Designing an antibody Fv against a Nocardia recombinase domain

How can an antibody grip a largely helical surface where tryptophan, proline and valine lie among charged and amide side chains? It must cover the nonpolar groups while giving their polar neighbours either hydrogen-bond partners or access to water. The target here is a resolvase/invertase-type recombinase catalytic domain-containing protein from Nocardia, possibly just one domain of it.

Target: MTLKPIAVGYLRRDIAGVAQPWNETQIRSLARRLGYNLAKTVVFGASTAHPVPELIEAARRAKADAVIVPSVTHFDGNAVPGELTRVVDVVTVSPEETYARWSLNPTRWSDHTPDPT

Starting Fv: VH: EVQLQESGPSLVKPSQTLSLTCSVTGDSISSNSWSWIRKFPGNKLEYMGYIYDDGDTDYHPSLKSRISITRDTSKNQHYLQLSSVTTEDTATYYCANGGWNYWGEGTLVTVSA VL: DIVLTQSPATLSVTPGDSVSLSCRASQSVNEFFHWYQQKSHESPRLLIKYISELESGIPSRFSGSGSGTDFTLSINSVETEDFGMYFCQQLEGNTVTFGGGTKLEIK

Computed backbone of the complex, before any changes:
Amino acid sequence: MTLKPIAVGYLRRDIAGVAQPWNETQIRSLARRLGYNLAKTVVFGASTAHPVPELIEAARRAKADAVIVPSVTHFDGNAVPGELTRVVDVVTVSPEETYARWSLNPTRWSDHTPDPT
Amino acid sequence: EVQLQESGPSLVKPSQTLSLTCSVTGDSISSNSWSWIRKFPGNKLEYMGYIYDDGDTDYHPSLKSRISITRDTSKNQHYLQLSSVTTEDTATYYCANGGWNYWGEGTLVTVSA
Amino acid sequence: DIVLTQSPATLSVTPGDSVSLSCRASQSVNEFFHWYQQKSHESPRLLIKYISELESGIPSRFSGSGSGTDFTLSINSVETEDFGMYFCQQLEGNTVTFGGGTKLEIK
Repeated sequence: MTLKPIAVGYLRRDIAGVAQPWNETQIRSLARRLGYNLAKTVVFGASTAHPVPELIEAARRAKADAVIVPSVTHFDGNAVPGELTRVVDVVTVSPEETYARWSLNPTRWSDHTPDPT
Repeated sequence: EVQLQESGPSLVKPSQTLSLTCSVTGDSISSNSWSWIRKFPGNKLEYMGYIYDDGDTDYHPSLKSRISITRDTSKNQHYLQLSSVTTEDTATYYCANGGWNYWGEGTLVTVSA
Repeated sequence: DIVLTQSPATLSVTPGDSVSLSCRASQSVNEFFHWYQQKSHESPRLLIKYISELESGIPSRFSGSGSGTDFTLSINSVETEDFGMYFCQQLEGNTVTFGGGTKLEIK
């Protein structure tokens, strides 16, 4: 049996608003089309103090290869956090883009404390 | 195949509470979001609210003071209650899944003295 | 609230004609913009989701386009089963609204 890579969905309810069920549908559809096993979708609100560290921990528990999000607007700063791409691929639905895991700063690789993954 | 069916009284008196049930087959209601929509005479559609997979709700602002959407996961049903109805609440009431690609057949509720 | 204005209110056509239905939003809306068909005595049916994506089972003669405030549903070569009401919908922020509908009827 060949195991499919695992994805975790992610969204912020305060960003998605009433479209949250449609965002969840988009995440499921993209995961299926790209060949991921979608373990769950993590939904945080504005009251989550440290959303990116908590998302990383959820991804680690699920042994996820990717995090799928509706768009970068679900991250502070409207950009994929570097600390997240150190451990997983990040896939956006709209526009559809993949932010590959692995540091792209090779001149600083040896000075960097390795994260467990 | 997901199927939804609304049920409840077809006639309600003004000031009473309208109560409807949506029965779902072919999916677990705890794994999806569900919605109520109504169509007034004259073909005007109105979103009423959602209940999400974690039980949280969203309601149309004009209905917030008198609407409640709840569920019973053991019966695979979700429910609409609309209090203090008037004749302006006469409509066909539909339930749908979160992506609104599966709808019930609708049930006409008339509010009349 | 975002108001969706559909035009025309009624569109009379002969089967085989190609038509376009307009929906205009009172302010810019995002990709959560959808089209529904409702025939007499039936429930609404999702046709187009996310502006331009056909729902499964919907004939390819239907298409959607637009952005910002202006959206269009197009039907290439209308068939007799296409007559009925068409509604646009938006889900931006904390509001869900529908347009008032366009009735597509036989000329």

Nothing here is measured: structures and effects on binding alike are computed. Binder residues are marked HC (heavy chain) or LC (light chain), and unmarked residues are the target's. Numbering is sequential along each chain and follows no antibody scheme. Each candidate is built from, and compared with, the reference, meaning the best design so far.

1. What is the expected effect of LC L91V on binding? Prediction: It diminishes binding. In CDR-L3, leucine rests against V18 and W22, whereas the shorter valine reaches V18 and A19. Contacts from HC S33 and HC Y52 to P21 also disappear. Leucine's reach toward the tryptophan probably helps seat the Fv, and the start remains the reference.

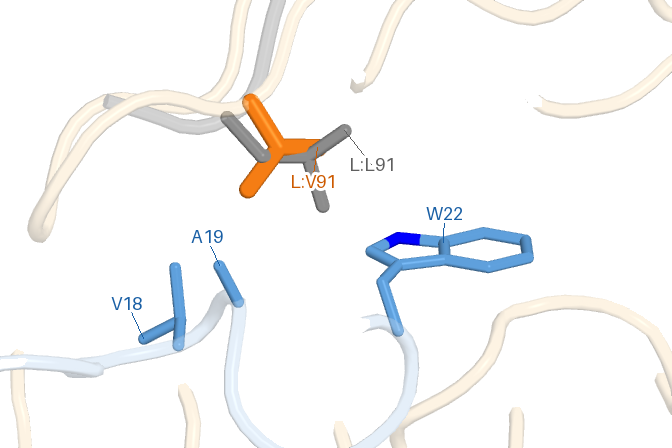
LC L91V, with the old side chain gray, the new one orange and target residues V18, A19 and W22 blue. Each close-up shows one of several predicted models, with close polar atoms joined by dashes; the discussion ignores those that don't recur across predictions.

2. Is HC G98R expected to raise, lower or preserve binding? Prediction: It lowers it sharply. This CDR-H3 glycine only grazes P21 and W22, and with arginine the Fv cannot be placed reliably. A long, charged side chain may be hard to accommodate here.

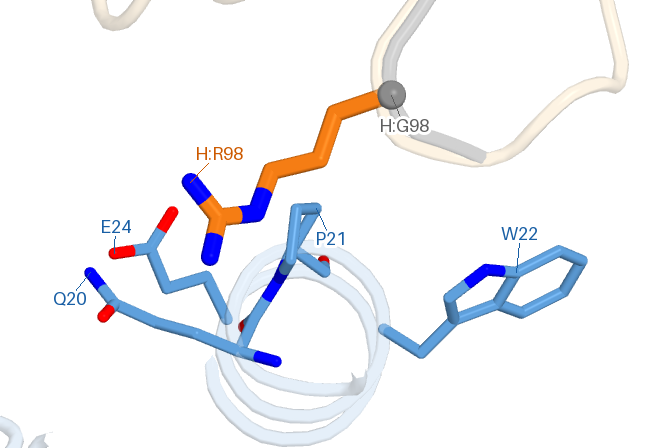
HC G98R laid onto the earlier design's pose, near Q20, P21, W22 and E24.

3. True or false: relative to the reference, LC T95Y would favor predicted binding? Prediction: False; it strongly disfavors it. Threonine and tyrosine alike merely brush V18 from CDR-L3, and LC K49 gains contact with W22. These contacts do not explain the loss.

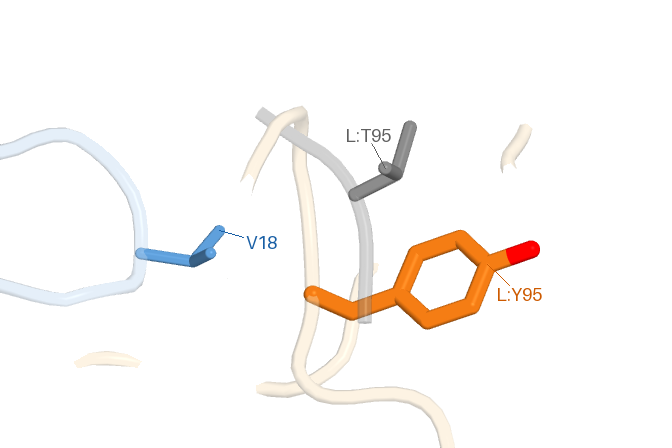
LC T95Y beside V18.

4. Is HC Y52H predicted to improve on the reference? Prediction: No, it is a step backward. The CDR-H2 tyrosine lies against Q20 and P21, while histidine instead touches and hydrogen-bonds to E24. Other hydrogen bonds form to E24, T25 and R28, but LC F32 leaves Q26 and LC Y50 loses its bond to the W22 backbone. The polar gains apparently fail to repay the losses.

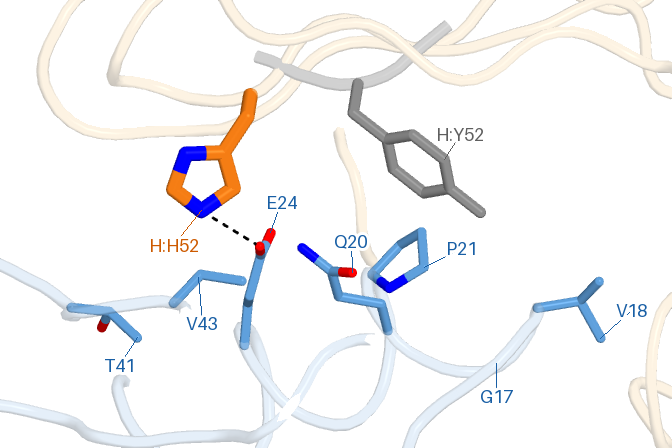
HC Y52H among target residues including Q20, P21 and E24.

5. Does LC K49D leave modelled affinity intact? Prediction: No, it drops steeply. This framework lysine sits at the edge of W22, and aspartate yields no dependable bound arrangement. Shortening the side chain or reversing its charge could be responsible, but so faint a contact cannot settle the matter.

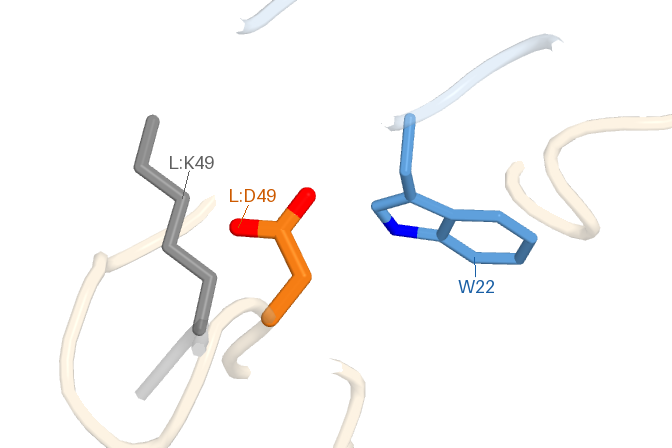
LC K49D beside W22.

6. What effect is HC Y50Q/D58S/G98F expected to have on binding? Prediction: It diminishes binding. In CDR-H2, glutamine gives up tyrosine's packing against P21 and its hydrogen bond to W22, while serine loses aspartate's slight touch on V18. The new phenylalanine meets Q20 and P21 as HC Y52 leaves both, suggesting that the rings compete for one surface. No single change can be blamed.

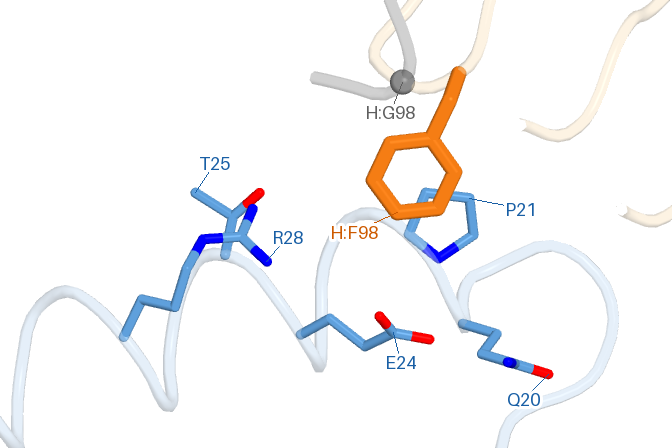
HC G98F with Q20, P21, E24, T25 and R28.

7. Does LC E92S raise, lower or preserve computed binding? Prediction: It raises it. Neither residue at this CDR-L3 position keeps a lasting contact with the target, so the contacts offer no explanation. Removing a negative charge might help indirectly, through electrostatics or loop shape. LC E92S is carried forward in the new reference.

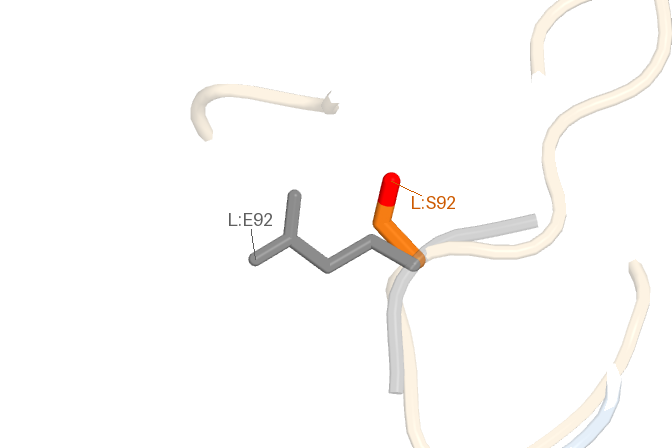
LC E92S, with no target residue near enough to draw.

8. True or false: HC Y52F/G99Y/N101D would favor predicted binding over the reference? Prediction: False; it disfavors it. The ring at HC 52 moves from Q20 and P21 to R13, G17 and V18. In CDR-H3, HC Y99 covers P21 and W22 where glycine only skims W22, and HC 101 has no stable contact before or after. HC D53 gains a salt bridge to R13, yet the combination still loses.

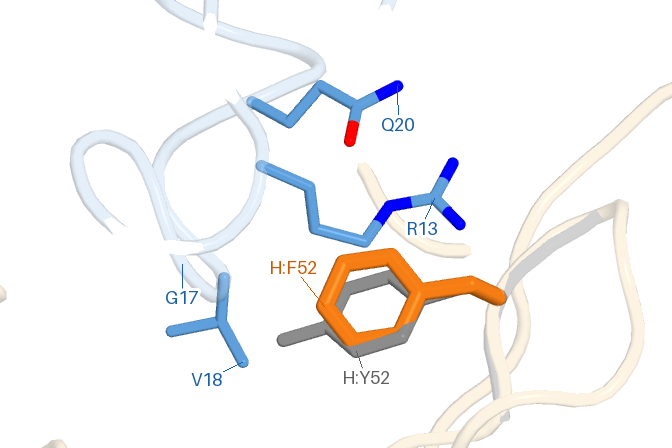
HC Y52F with R13, G17, V18 and Q20, the old binder laid onto the new pose.

9. Is HC G99Y alone predicted to be an improvement? Prediction: No, it is a step backward. Tyrosine adds packing against P21, W22 and T25, but HC Y52 again trades Q20 and P21 for G17 and V18. This change is thus enough to displace that ring, and its added contacts seem to come at the cost of a better arrangement.

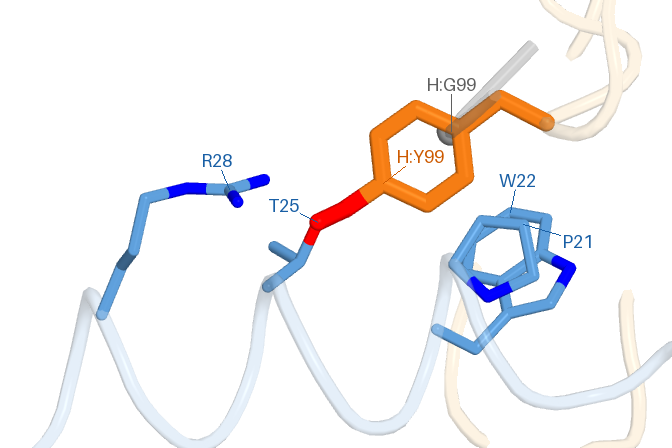
HC G99Y with P21, W22, T25 and R28.

10. Does HC G98L leave expected affinity intact? Prediction: No, it falls greatly. Glycine's light contact with P21 and W22 gives way to a complex too uncertain to interpret. Since neutral leucine fails as arginine does, limited room or a need for glycine's backbone freedom is a likelier cause than charge.

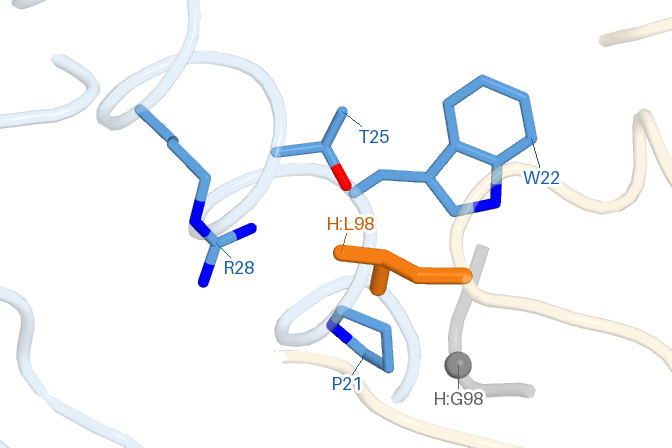
HC G98L with P21, W22, T25 and R28.

11. What is the expected effect of HC Y52E on binding? Prediction: It enhances binding. Glutamate replaces ring packing on Q20 and P21 with a hydrogen bond to the Q20 amide. New hydrogen bonds also join the HC S31 backbone to R28, LC K49 to Q26 and LC Y50 to W22. Together they apparently outweigh the nearby like charge of E24 and the lost salt bridges from HC D54 and HC D56 to R13. The reference now carries HC Y52E and LC E92S.

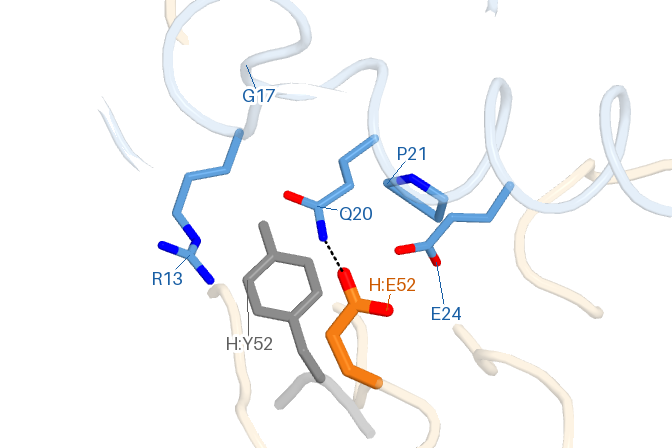
HC Y52E with R13, G17, Q20, P21 and E24.

12. Is HC S33R/Y50W/N97T expected to raise, lower or preserve binding? Prediction: It lowers it greatly. In the reference, HC S33 in CDR-H1 skims P21 and E24, HC Y50 rests on P21, and HC N97 in CDR-H3 just reaches T25. The candidate has no trustworthy placement. Two larger side chains may crowd P21, though the three changes cannot be separated.

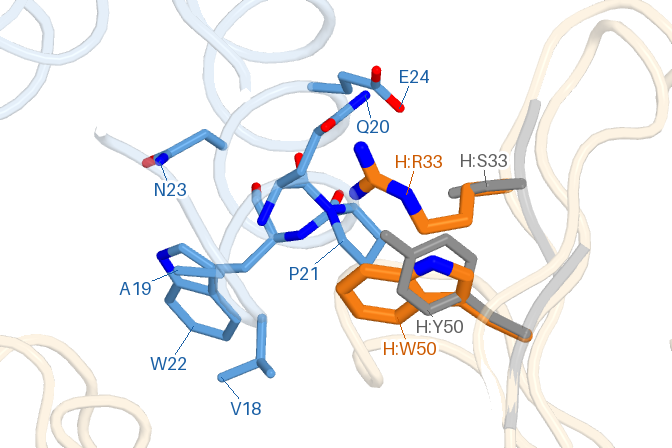
HC S33R/Y50W laid onto the earlier design's pose, with target residues V18 through E24.

13. True or false: HC E52Y/G99L with LC V96A would favor modelled binding? Prediction: False; it strongly disfavors it. The restored tyrosine contacts R13, Q20 and the G17 backbone. Leucine meets P21 and W22 but forfeits glycine's backbone hydrogen bond to T25, and alanine in CDR-L3 scarcely reaches V18, where valine fits snugly. The Fv shifts, losing hydrogen bonds to R28 and the contact of HC W100 with W22. That rearrangement plausibly accounts for the loss.

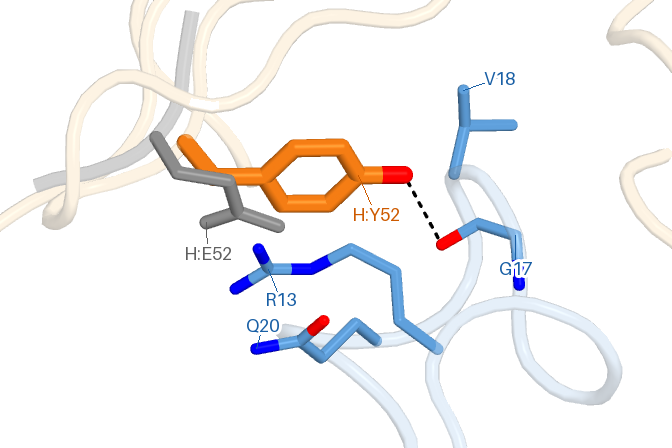
HC E52Y with R13, G17, V18 and Q20, the old binder laid onto the new pose.

14. Is HC S31E/E52Y with LC F32Y predicted to improve on the reference? Prediction: Yes, it is an improvement. In CDR-L1, tyrosine keeps phenylalanine's packing against A19, W22 and N23 and adds a hydrogen bond to N23. HC Y52 settles back onto Q20 and P21, and HC D54 regains R13. In CDR-H1, HC E31 bonds to R28 through its backbone, just as serine does. This comparison cannot divide the credit, and all three changes enter the reference.

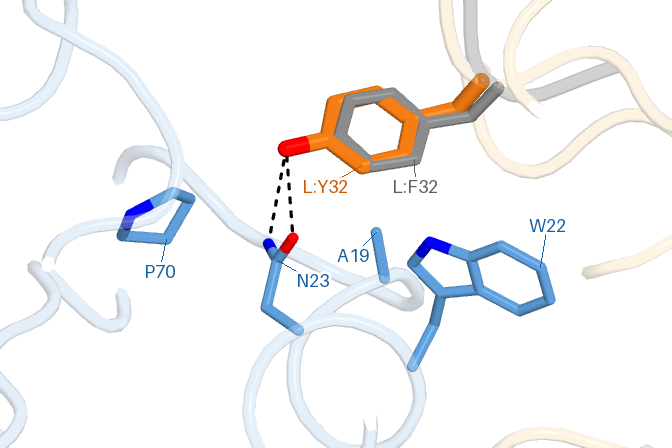
LC F32Y with A19, W22, N23 and P70.

15. Does LC Y32F leave predicted affinity intact? Prediction: No, it drops sharply. Without its hydroxyl, the ring keeps A19 and W22 but leaves N23 for Q26. Hydrogen bonds elsewhere to V18, T25 and Q26 also vanish. This reversal isolates the tyrosine's contribution and suggests that its bond to N23 helps align the wider interface.

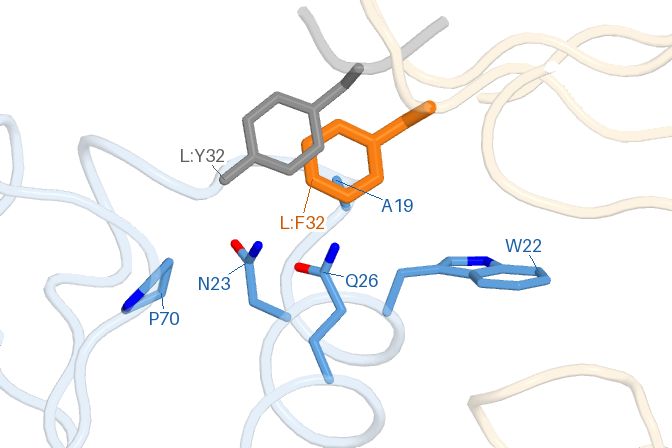
LC Y32F with A19, W22, N23, Q26 and P70.

16. What effect on binding is expected from HC G98S? Prediction: It greatly diminishes binding. Where glycine lightly touches P21, W22 and T25, serine packs against P21 and hydrogen-bonds to T25 and R28. However, LC Y32 loses its packing on N23, and LC K49 and LC Y50 lose their bonds to Q26 and W22, respectively. Even a small side chain here seems to disturb the fit.

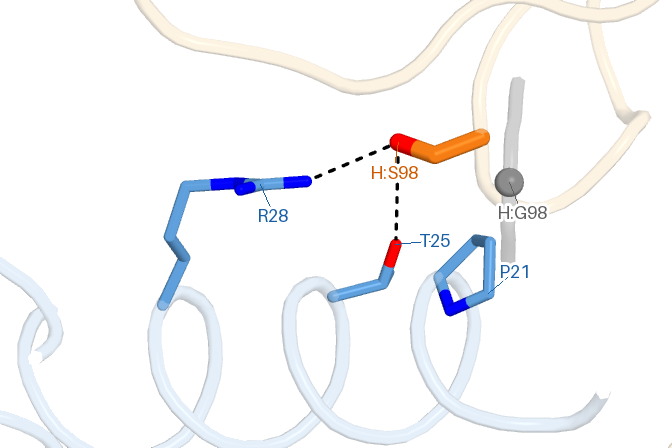
HC G98S with P21, T25 and R28.

17. Does HC G99P raise, lower or preserve modelled binding? Prediction: It lowers it sharply. Proline presses against W22 and T25, but glycine's backbone bond to T25 is gone, as are the same three LC contacts lost with HC G98S. Proline is rigid and lacks a backbone NH, yet tyrosine and leucine also appear in losing candidates, so added bulk or lost flexibility may be the common cause.

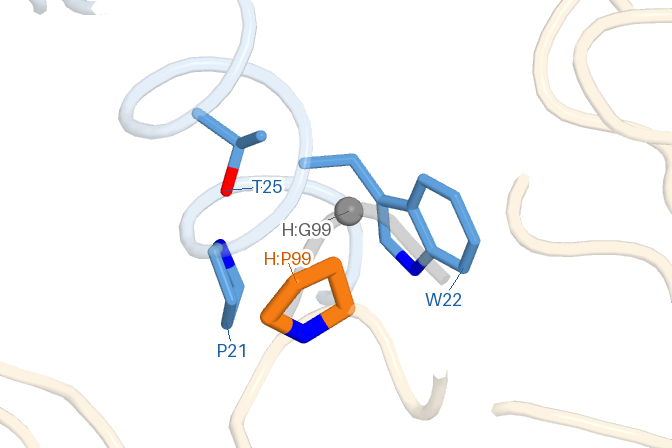
HC G99P with P21, W22 and T25.

The best design is candidate 14, which differs from the start by HC S31E and LC F32Y/E92S. It is predicted to bind far better than the start, and its interface is modelled with confidence.

Final Fv: VH: EVQLQESGPSLVKPSQTLSLTCSVTGDSISENSWSWIRKFPGNKLEYMGYIYDDGDTDYHPSLKSRISITRDTSKNQHYLQLSSVTTEDTATYYCANGGWNYWGEGTLVTVSA VL: DIVLTQSPATLSVTPGDSVSLSCRASQSVNEYFHWYQQKSHESPRLLIKYISELESGIPSRFSGSGSGTDFTLSINSVETEDFGMYFCQQLSGNTVTFGGGTKLEIK

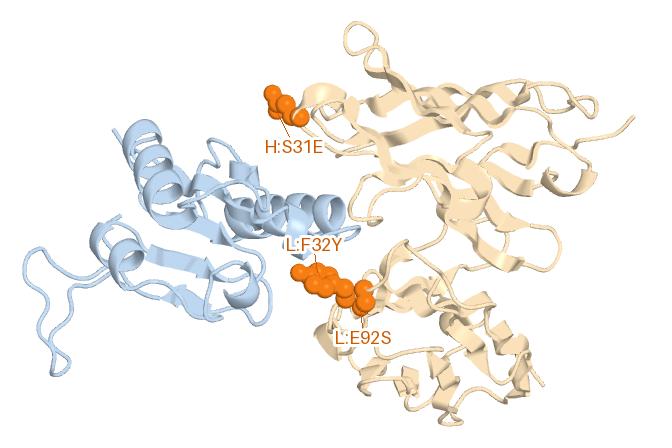
The whole final complex, with the target pale blue, the binder pale orange and side chains that differ from the start as orange spheres.

What does this target want from a binder? The predictions favor enclosing W22 with rings and long carbon chains: HC W100 together with LC Y32, LC H34, LC L46, LC K49, LC Y50 and LC L91. Tyrosine is preferred to phenylalanine at LC 32, where it also bonds to N23. LC V96 covers V18, while HC S33, HC Y50 and HC Y52 surround P21. Glutamate at HC 52 beats tyrosine in one background, so a ring there is not obligatory.

Around this core, the favored design offers HC D54 and HC D56 to R13, and CDR-H1 hydrogen bonds to E24 and R28. Serine is preferred to glutamate at LC 92, while the separate value of HC E31 is unestablished. The predictions argue for keeping glycine at HC 98 and HC 99, even when a replacement adds contacts, and for avoiding histidine at HC 52, aspartate at LC 49, valine at LC 91 and tyrosine at LC 95.